User: A loop tyrosine sits amid the binding site on this target, a NAC domain-containing protein from Camelineae.

Target: MSMVEEFYDEEEELVGFRFNPSEEELILDYLLPKLGFYQPKTIYLLEDKDEIYAKVPWRLKHTENGIFEPNEWFYFVKKTNRKVKGWKATGGLKDVLSKKNGKVIGKKRNRSFYVEGERSGWTMTEYSSIGNQNQLLCHLKGP

Starting antibody Fv: VH: EVQLQESGTELVKPGASVKISCKASGYTSDVNVMHWVKQRPEQGLEWIGYILPYVDTTKYNEKFKVKATLTADQSSSTAYMQLNSLTSEDSAVYFCKRVEISDSGVEYWGQGTTLTVSS VL: DIELTQSPSSLSASLGGKVTITCKASQDVYKYVGWYQHKPGKGPRLLIHYTSTLAPGIPSRFRGSGSGRDYSFSISNLEGGDIATYYCLQTGYQPTFGGGTKLEIK

Backbone model:
Amino acid sequence: MSMVEEFYDEEEELVGFRFNPSEEELILDYLLPKLGFYQPKTIYLLEDKDEIYAKVPWRLKHTENGIFEPNEWFYFVKKTNRKVKGWKATGGLKDVLSKKNGKVIGKKRNRSFYVEGERSGWTMTEYSSIGNQNQLLCHLKGP
Amino acid sequence: EVQLQESGTELVKPGASVKISCKASGYTSDVNVMHWVKQRPEQGLEWIGYILPYVDTTKYNEKFKVKATLTADQSSSTAYMQLNSLTSEDSAVYFCKRVEISDSGVEYWGQGTTLTVSS
Amino acid sequence: DIELTQSPSSLSASLGGKVTITCKASQDVYKYVGWYQHKPGKGPRLLIHYTSTLAPGIPSRFRGSGSGRDYSFSISNLEGGDIATYYCLQTGYQPTFGGGTKLEIK
């Protein structure tokens, strides 16, 4: 019989249970462990959603886990060149740097979803490792 | 491509310490992780720990937290594992593993270092 | 620590055949399971990570599957070069290896 729960008496420690990682943390604690390079910092159920670009974002069924901010989701996504019409890059591929020593630890690309030339309020940030271009960690935000 | 050369076979007495090295050659980067794994014939493989030199992070298997100390020297592309207070239970083959984070997921392994602890 | 119960501990099979090795974790490891091949005199070789993703250069006759606590690994079209010991590894928590499976081909 495993422990059913761990009890914390200090409410300030509960701030650490929010899923609000930095870009560095997304790469080091989630993406690189997903690639098998070392163990993750914590076990969160970030699901695979390779079909994230197959439909307009409001027609997809999104994770309901209660730890993400409202209208925000995180998915592991295999890279694809086939995206439903409307997703546009809103800048080039950018470096993500380690705060400790300034070394490049990953890459990111921002995208916005447009409906008939206007921003819909849906955005995506795609994170990748420096070397592995086939696996992404995607941060989706709705309006 | 990276190649790993571990230090040679060691014969040591109980109570001593040993420092095993793992030197990387070829195309290497500062953005890497080095793992250490212990192999004993009847007990299989045990993960010892890793070091990420570029963010100054180490992580240990709790079983080895006192036994092992992991360090790295970026200038020589060499990782080290020191094993302390040696006993016969430390007799094993020790592997290093390197992952170049800028690589496509290919792991590089040393050929192993055989440590024999005998009185 | 997460215990991985790997079965069987040894097996024998024919060239061209198929074998299946299982790995049961003492608790859910959320698909953070990999499979390694280890031959004497060499370092281990990663075959599969995250349950089913083939490592670079690994042929598709190696396959992995599973979820929760229960994971499987198979090799189809067995070749003489597949003679080795195979290990599962979980990395969802402090990494631990299964006990290994020694494969012989007759």

What surrounds that tyrosine?

Expert: Target Tyr38 lies between Phe37 and Gln39, against heavy-chain (HC) Val33, His35, Tyr50 and Leu52. The light chain (LC) reaches target Ile43 nearby. Numbering is sequential along each chain. All structures and outcomes here are computed by a model, not measured.

User: What does HC Ile101Leu/LC Pro95Met do?

Expert: It gives a better predicted binder and becomes the parent sequence. In CDR-H3, HC Leu101 keeps target Leu32 but lets go of Phe37. In CDR-L3, LC Met95 retains target Gln39 and adds Tyr38, plausibly through its longer, flexible side chain. Neither edit can be credited separately.

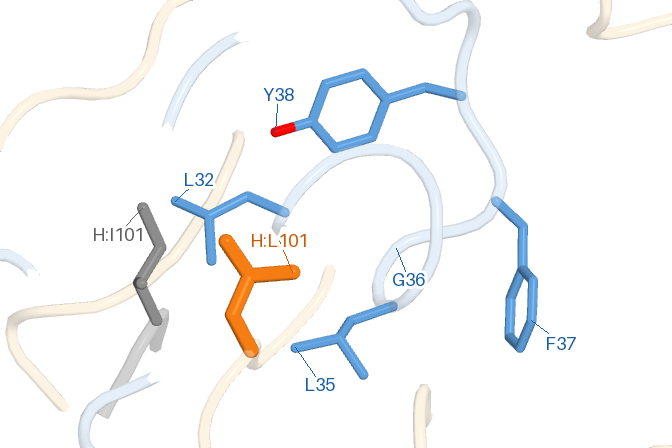
HC Ile101Leu near target Leu32, Phe37 and Tyr38, with the old side chain gray, the new one orange and the target blue. These views use one predicted model apiece and draw its polar contacts as dashes; the text counts only contacts that most of the models share.

User: And HC Val33Ile?

Expert: This candidate comes out ahead in the prediction and is carried forward. In CDR-H1, valine meets only target Tyr38, whereas isoleucine also reaches Phe37. The extra carbon probably fills space beside the two rings.

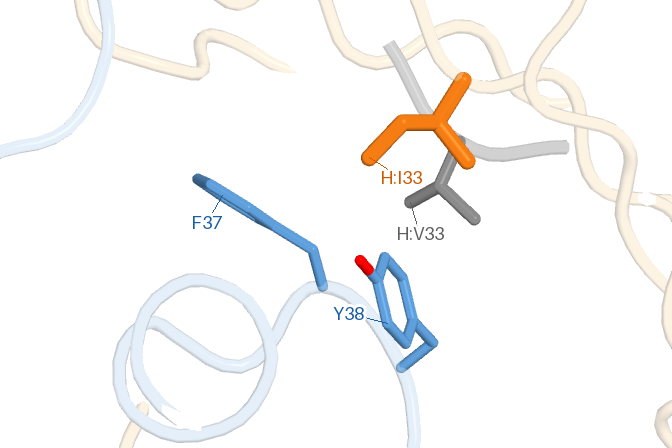
HC Val33Ile with target Phe37 and Tyr38.

User: How does LC Tyr93Ile fare?

Expert: It is a much poorer predicted binder, so the parent sequence stays. Both side chains rest against target Ile43 from CDR-L3, and elsewhere LC Tyr50 loses target Asp48. The contacts hardly explain so large a drop, though tyrosine's broad ring may cover the surface better.

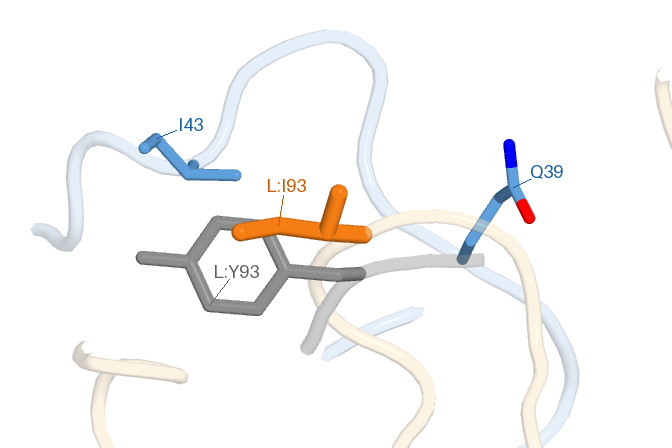
LC Tyr93Ile with target Gln39 and Ile43.

User: What about LC Tyr93Leu?

Expert: Leucine also falls far behind in the prediction and is dropped. It loses target Ile43 and only grazes Gln39, while LC Met95 leaves target Tyr38. Together, the two replacements suggest that hydrophobicity alone cannot stand in for this tyrosine.

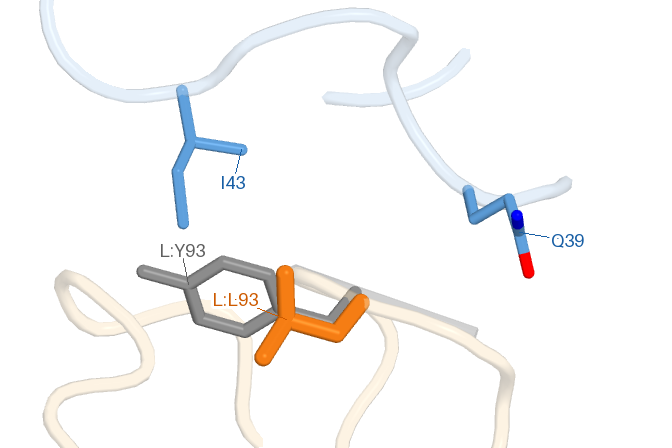
LC Tyr93Leu with target Gln39 and Ile43.

User: Does HC Tyr50Ile change anything?

Expert: The prediction is about level, and the parent sequence stands. Isoleucine lies against target Tyr38 as this CDR-H2 tyrosine does, and LC Gln94 gains a backbone hydrogen bond to target Gln39. A ring seems optional here.

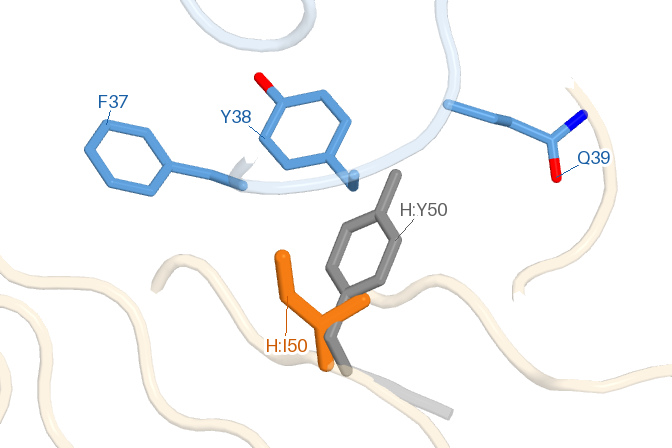
HC Tyr50Ile with target Phe37, Tyr38 and Gln39.

User: What happens with HC Val99Ile?

Expert: Predicted binding is essentially unchanged, so valine stays. Either residue touches target Phe37 from CDR-H3. The added carbon finds no new partner, and HC Val55 slips off target Leu28.

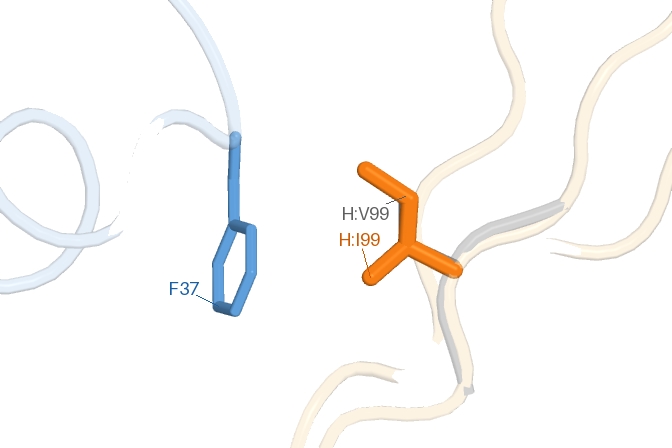
HC Val99Ile with target Phe37.

User: And HC Leu52Phe?

Expert: The result is a better predicted binder, which becomes the parent sequence. From CDR-H2, leucine touches target Tyr38, while phenylalanine spans both Tyr38 and the helix residue Leu32, probably burying more hydrophobic surface. HC Tyr54 trades target Ile105 for Lys103 and Val104, hydrogen bonding to the latter's backbone. The gain comes despite HC Asp30 losing its salt bridge to target Lys103.

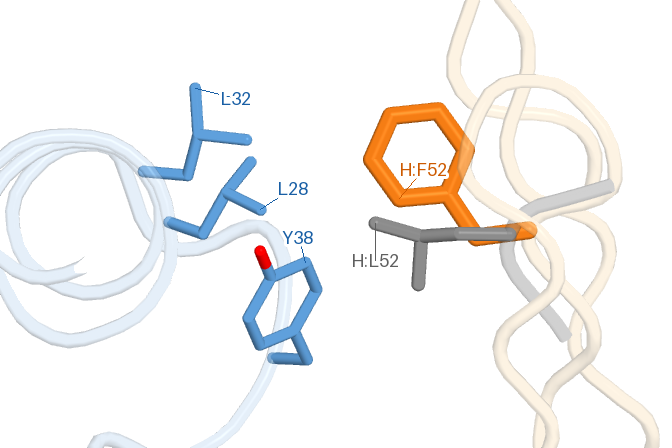
HC Leu52Phe with target Leu28, Leu32 and Tyr38.

User: What does HC Ile33Trp do?

Expert: It comes out far behind in the prediction, and isoleucine stays. Tryptophan keeps target Tyr38 but exchanges Phe37 for Leu32 and Gly36, and the antibody shifts on the target. HC Phe52 loses target Tyr38, and LC Tyr30 loses target Ile43 and Tyr44. The double ring appears too bulky for a space that suits isoleucine.

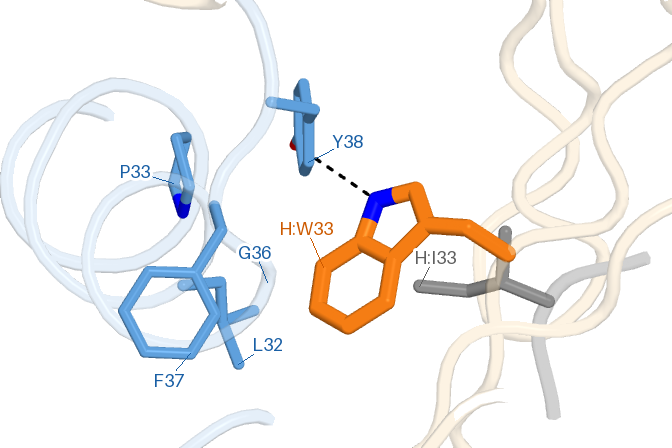
HC Ile33Trp with target Leu32, Gly36, Phe37 and Tyr38.

User: How about HC Val99Ile/LC Tyr30Phe?

Expert: The pair makes no real difference to the prediction and is not kept. HC Ile99 again meets target Phe37. In CDR-L1, LC Tyr30 contacts target Ile43 and Tyr44, whereas phenylalanine only brushes Tyr44. Since the HC edit was neutral earlier, this hydroxyl probably matters little.

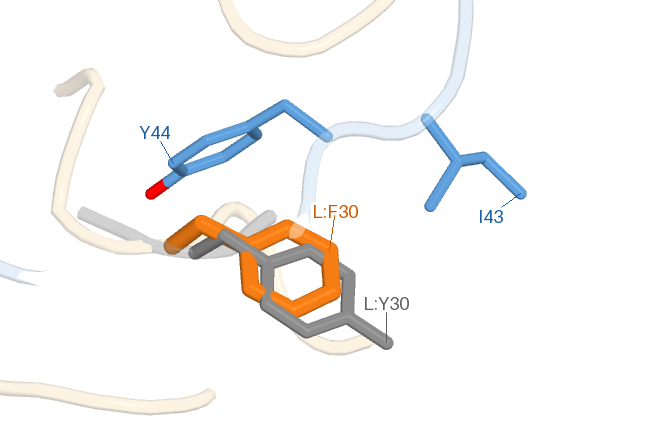
LC Tyr30Phe with target Ile43 and Tyr44.

User: And LC Tyr32Glu?

Expert: This is a far poorer predicted binder, leaving the parent sequence in place. The CDR-L1 tyrosine covers target Ile43, but glutamate merely skims target Lys34, without a salt bridge. Contacts with target Leu32 and Leu35 also disappear. A charged group is likely a poor substitute for a ring on this hydrophobic patch.

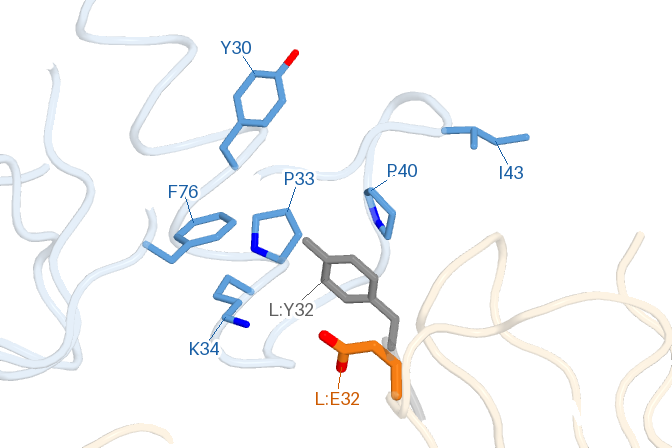
LC Tyr32Glu with target Lys34, Pro40 and Ile43.

User: What comes of HC Phe52Asp/Gly105Val?

Expert: The prediction puts it far behind, so neither edit is kept. HC Asp52 hydrogen bonds to target Tyr38 but gives up Leu32. In CDR-H3, HC Gly105 just brushes target Phe37, and valine instead grazes Leu35 and Gly36. Burying a charge could be costly, as could stiffening the loop, but the effects cannot be separated.

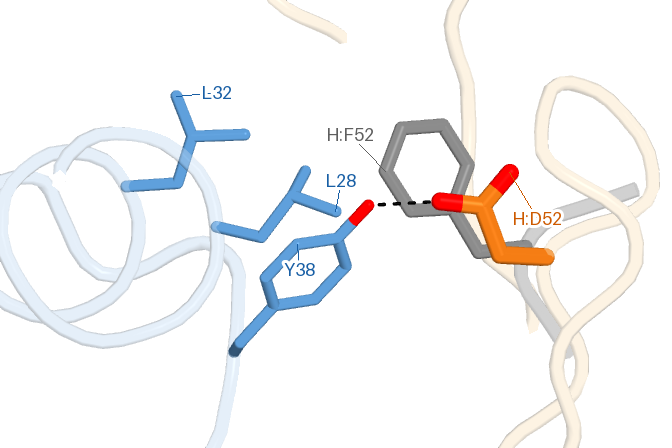
HC Phe52Asp with target Leu28, Leu32 and Tyr38.

User: What about HC Leu101Tyr/LC Tyr93Trp?

Expert: The candidate is a much poorer predicted binder and is set aside. In the parent sequence, HC Leu101 now touches target Leu32 and Phe37. Tyrosine keeps both and adds Ile105, Ser129 and Ile130, with a hydrogen bond to the Ile105 backbone. LC Trp93 still meets target Ile43, but LC Tyr32 loses it. Either larger ring might crowd its neighbours, so added contacts need not mean a better fit.

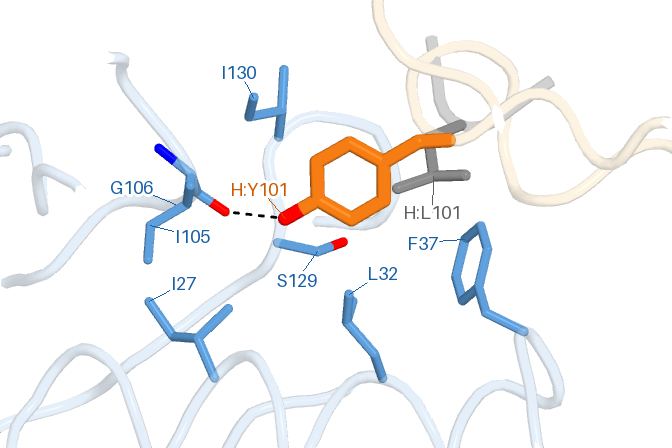
HC Leu101Tyr with target Leu32, Phe37, Ile105, Ser129 and Ile130.

User: And HC Tyr54Asp/Ser104Arg?

Expert: It comes out behind in the prediction, and the parent sequence remains. In CDR-H2, HC Asp54 keeps a backbone hydrogen bond with target Asn101 and adds one with Ser98, but loses the tyrosine's hold on Lys103, Val104 and Ile130. In CDR-H3, serine at HC 104 grazes target Gly131, and arginine only adds glancing contact with Phe37 and Asn132. The lost ring is a plausible cause, though arginine may contribute.

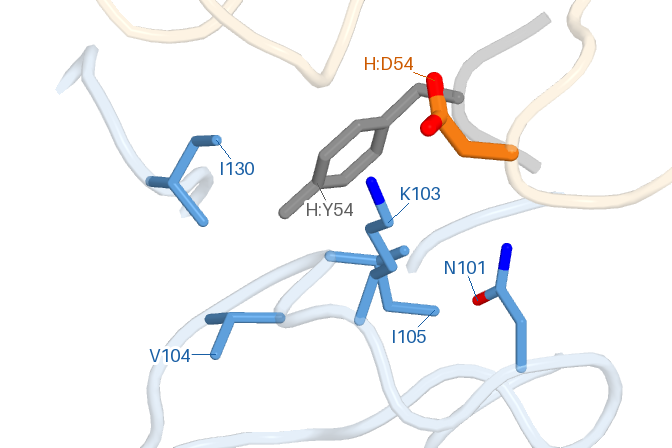
HC Tyr54Asp with target Asn101, Lys103, Val104 and Ile130.

User: How does HC Val55Ser do?

Expert: Serine makes a poorer predicted binder and is not adopted. The CDR-H2 valine sits against target Leu28, while serine scarcely reaches Leu28 or Lys100, and HC Tyr54 trades target Ile130 for Ile105. A small polar group probably leaves the helix's leucine less well covered.

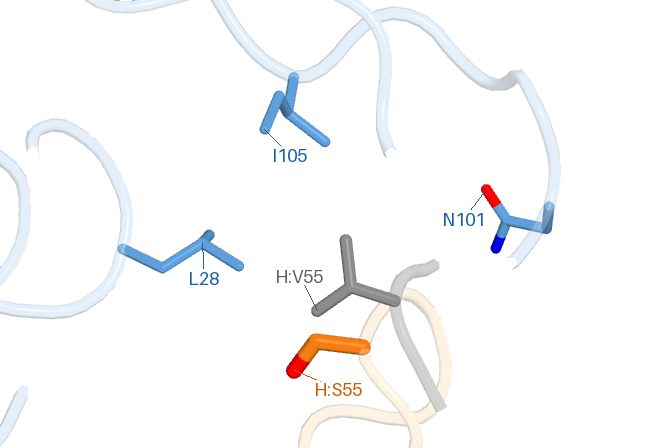
HC Val55Ser with target Leu28, Asn101 and Ile105.

User: And HC Ser104His?

Expert: It draws level in the prediction, so serine stays. Both residues only skim target Gly131, which suggests this position contributes little.

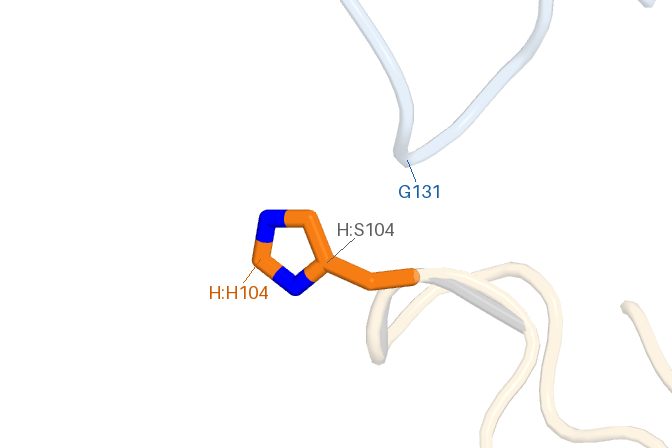
HC Ser104His with target Gly131.

User: Which design is best overall?

Expert: The parent sequence carrying HC Val33Ile/Leu52Phe/Ile101Leu and LC Pro95Met. It is a far better predicted binder than the start, with a confidently modelled interface.

Final sequence: VH: EVQLQESGTELVKPGASVKISCKASGYTSDVNIMHWVKQRPEQGLEWIGYIFPYVDTTKYNEKFKVKATLTADQSSSTAYMQLNSLTSEDSAVYFCKRVELSDSGVEYWGQGTTLTVSS VL: DIELTQSPSSLSASLGGKVTITCKASQDVYKYVGWYQHKPGKGPRLLIHYTSTLAPGIPSRFRGSGSGRDYSFSISNLEGGDIATYYCLQTGYQMTFGGGTKLEIK

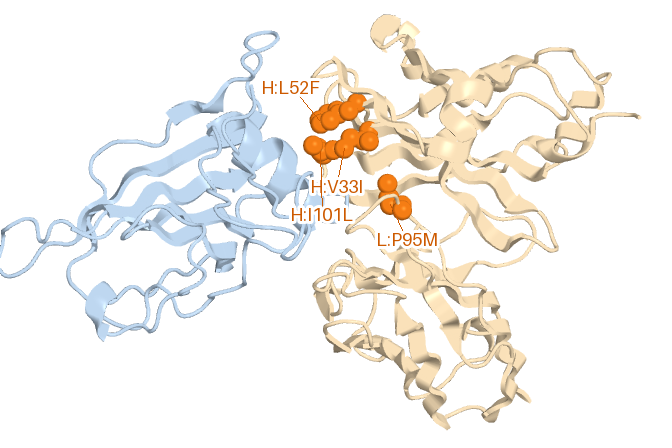
The final complex, with the target pale blue, the binder pale orange and side chains that differ from the start as orange spheres.

User: What does this target want from a binder?

Expert: The predictions favor fitted hydrophobic cover over target Leu32, Phe37 and Tyr38: isoleucine at HC 33, phenylalanine at HC 52 and, supported as a pair, HC Leu101 with LC Met95. They favor tyrosines at LC 32 and 93 against target Ile43, valine at HC 55 against target Leu28, and probably tyrosine at HC 54 beside target Lys103, Val104 and Ile130. HC 50, 99 and 104 and LC 30 tolerate some variation.

They disfavor tryptophan at HC 33, aliphatic replacements at LC 93, glutamate at LC 32 and serine at HC 55. On the evidence of paired edits only, aspartate at HC 52 or 54 and larger rings at HC 101 and LC 93 also look best avoided.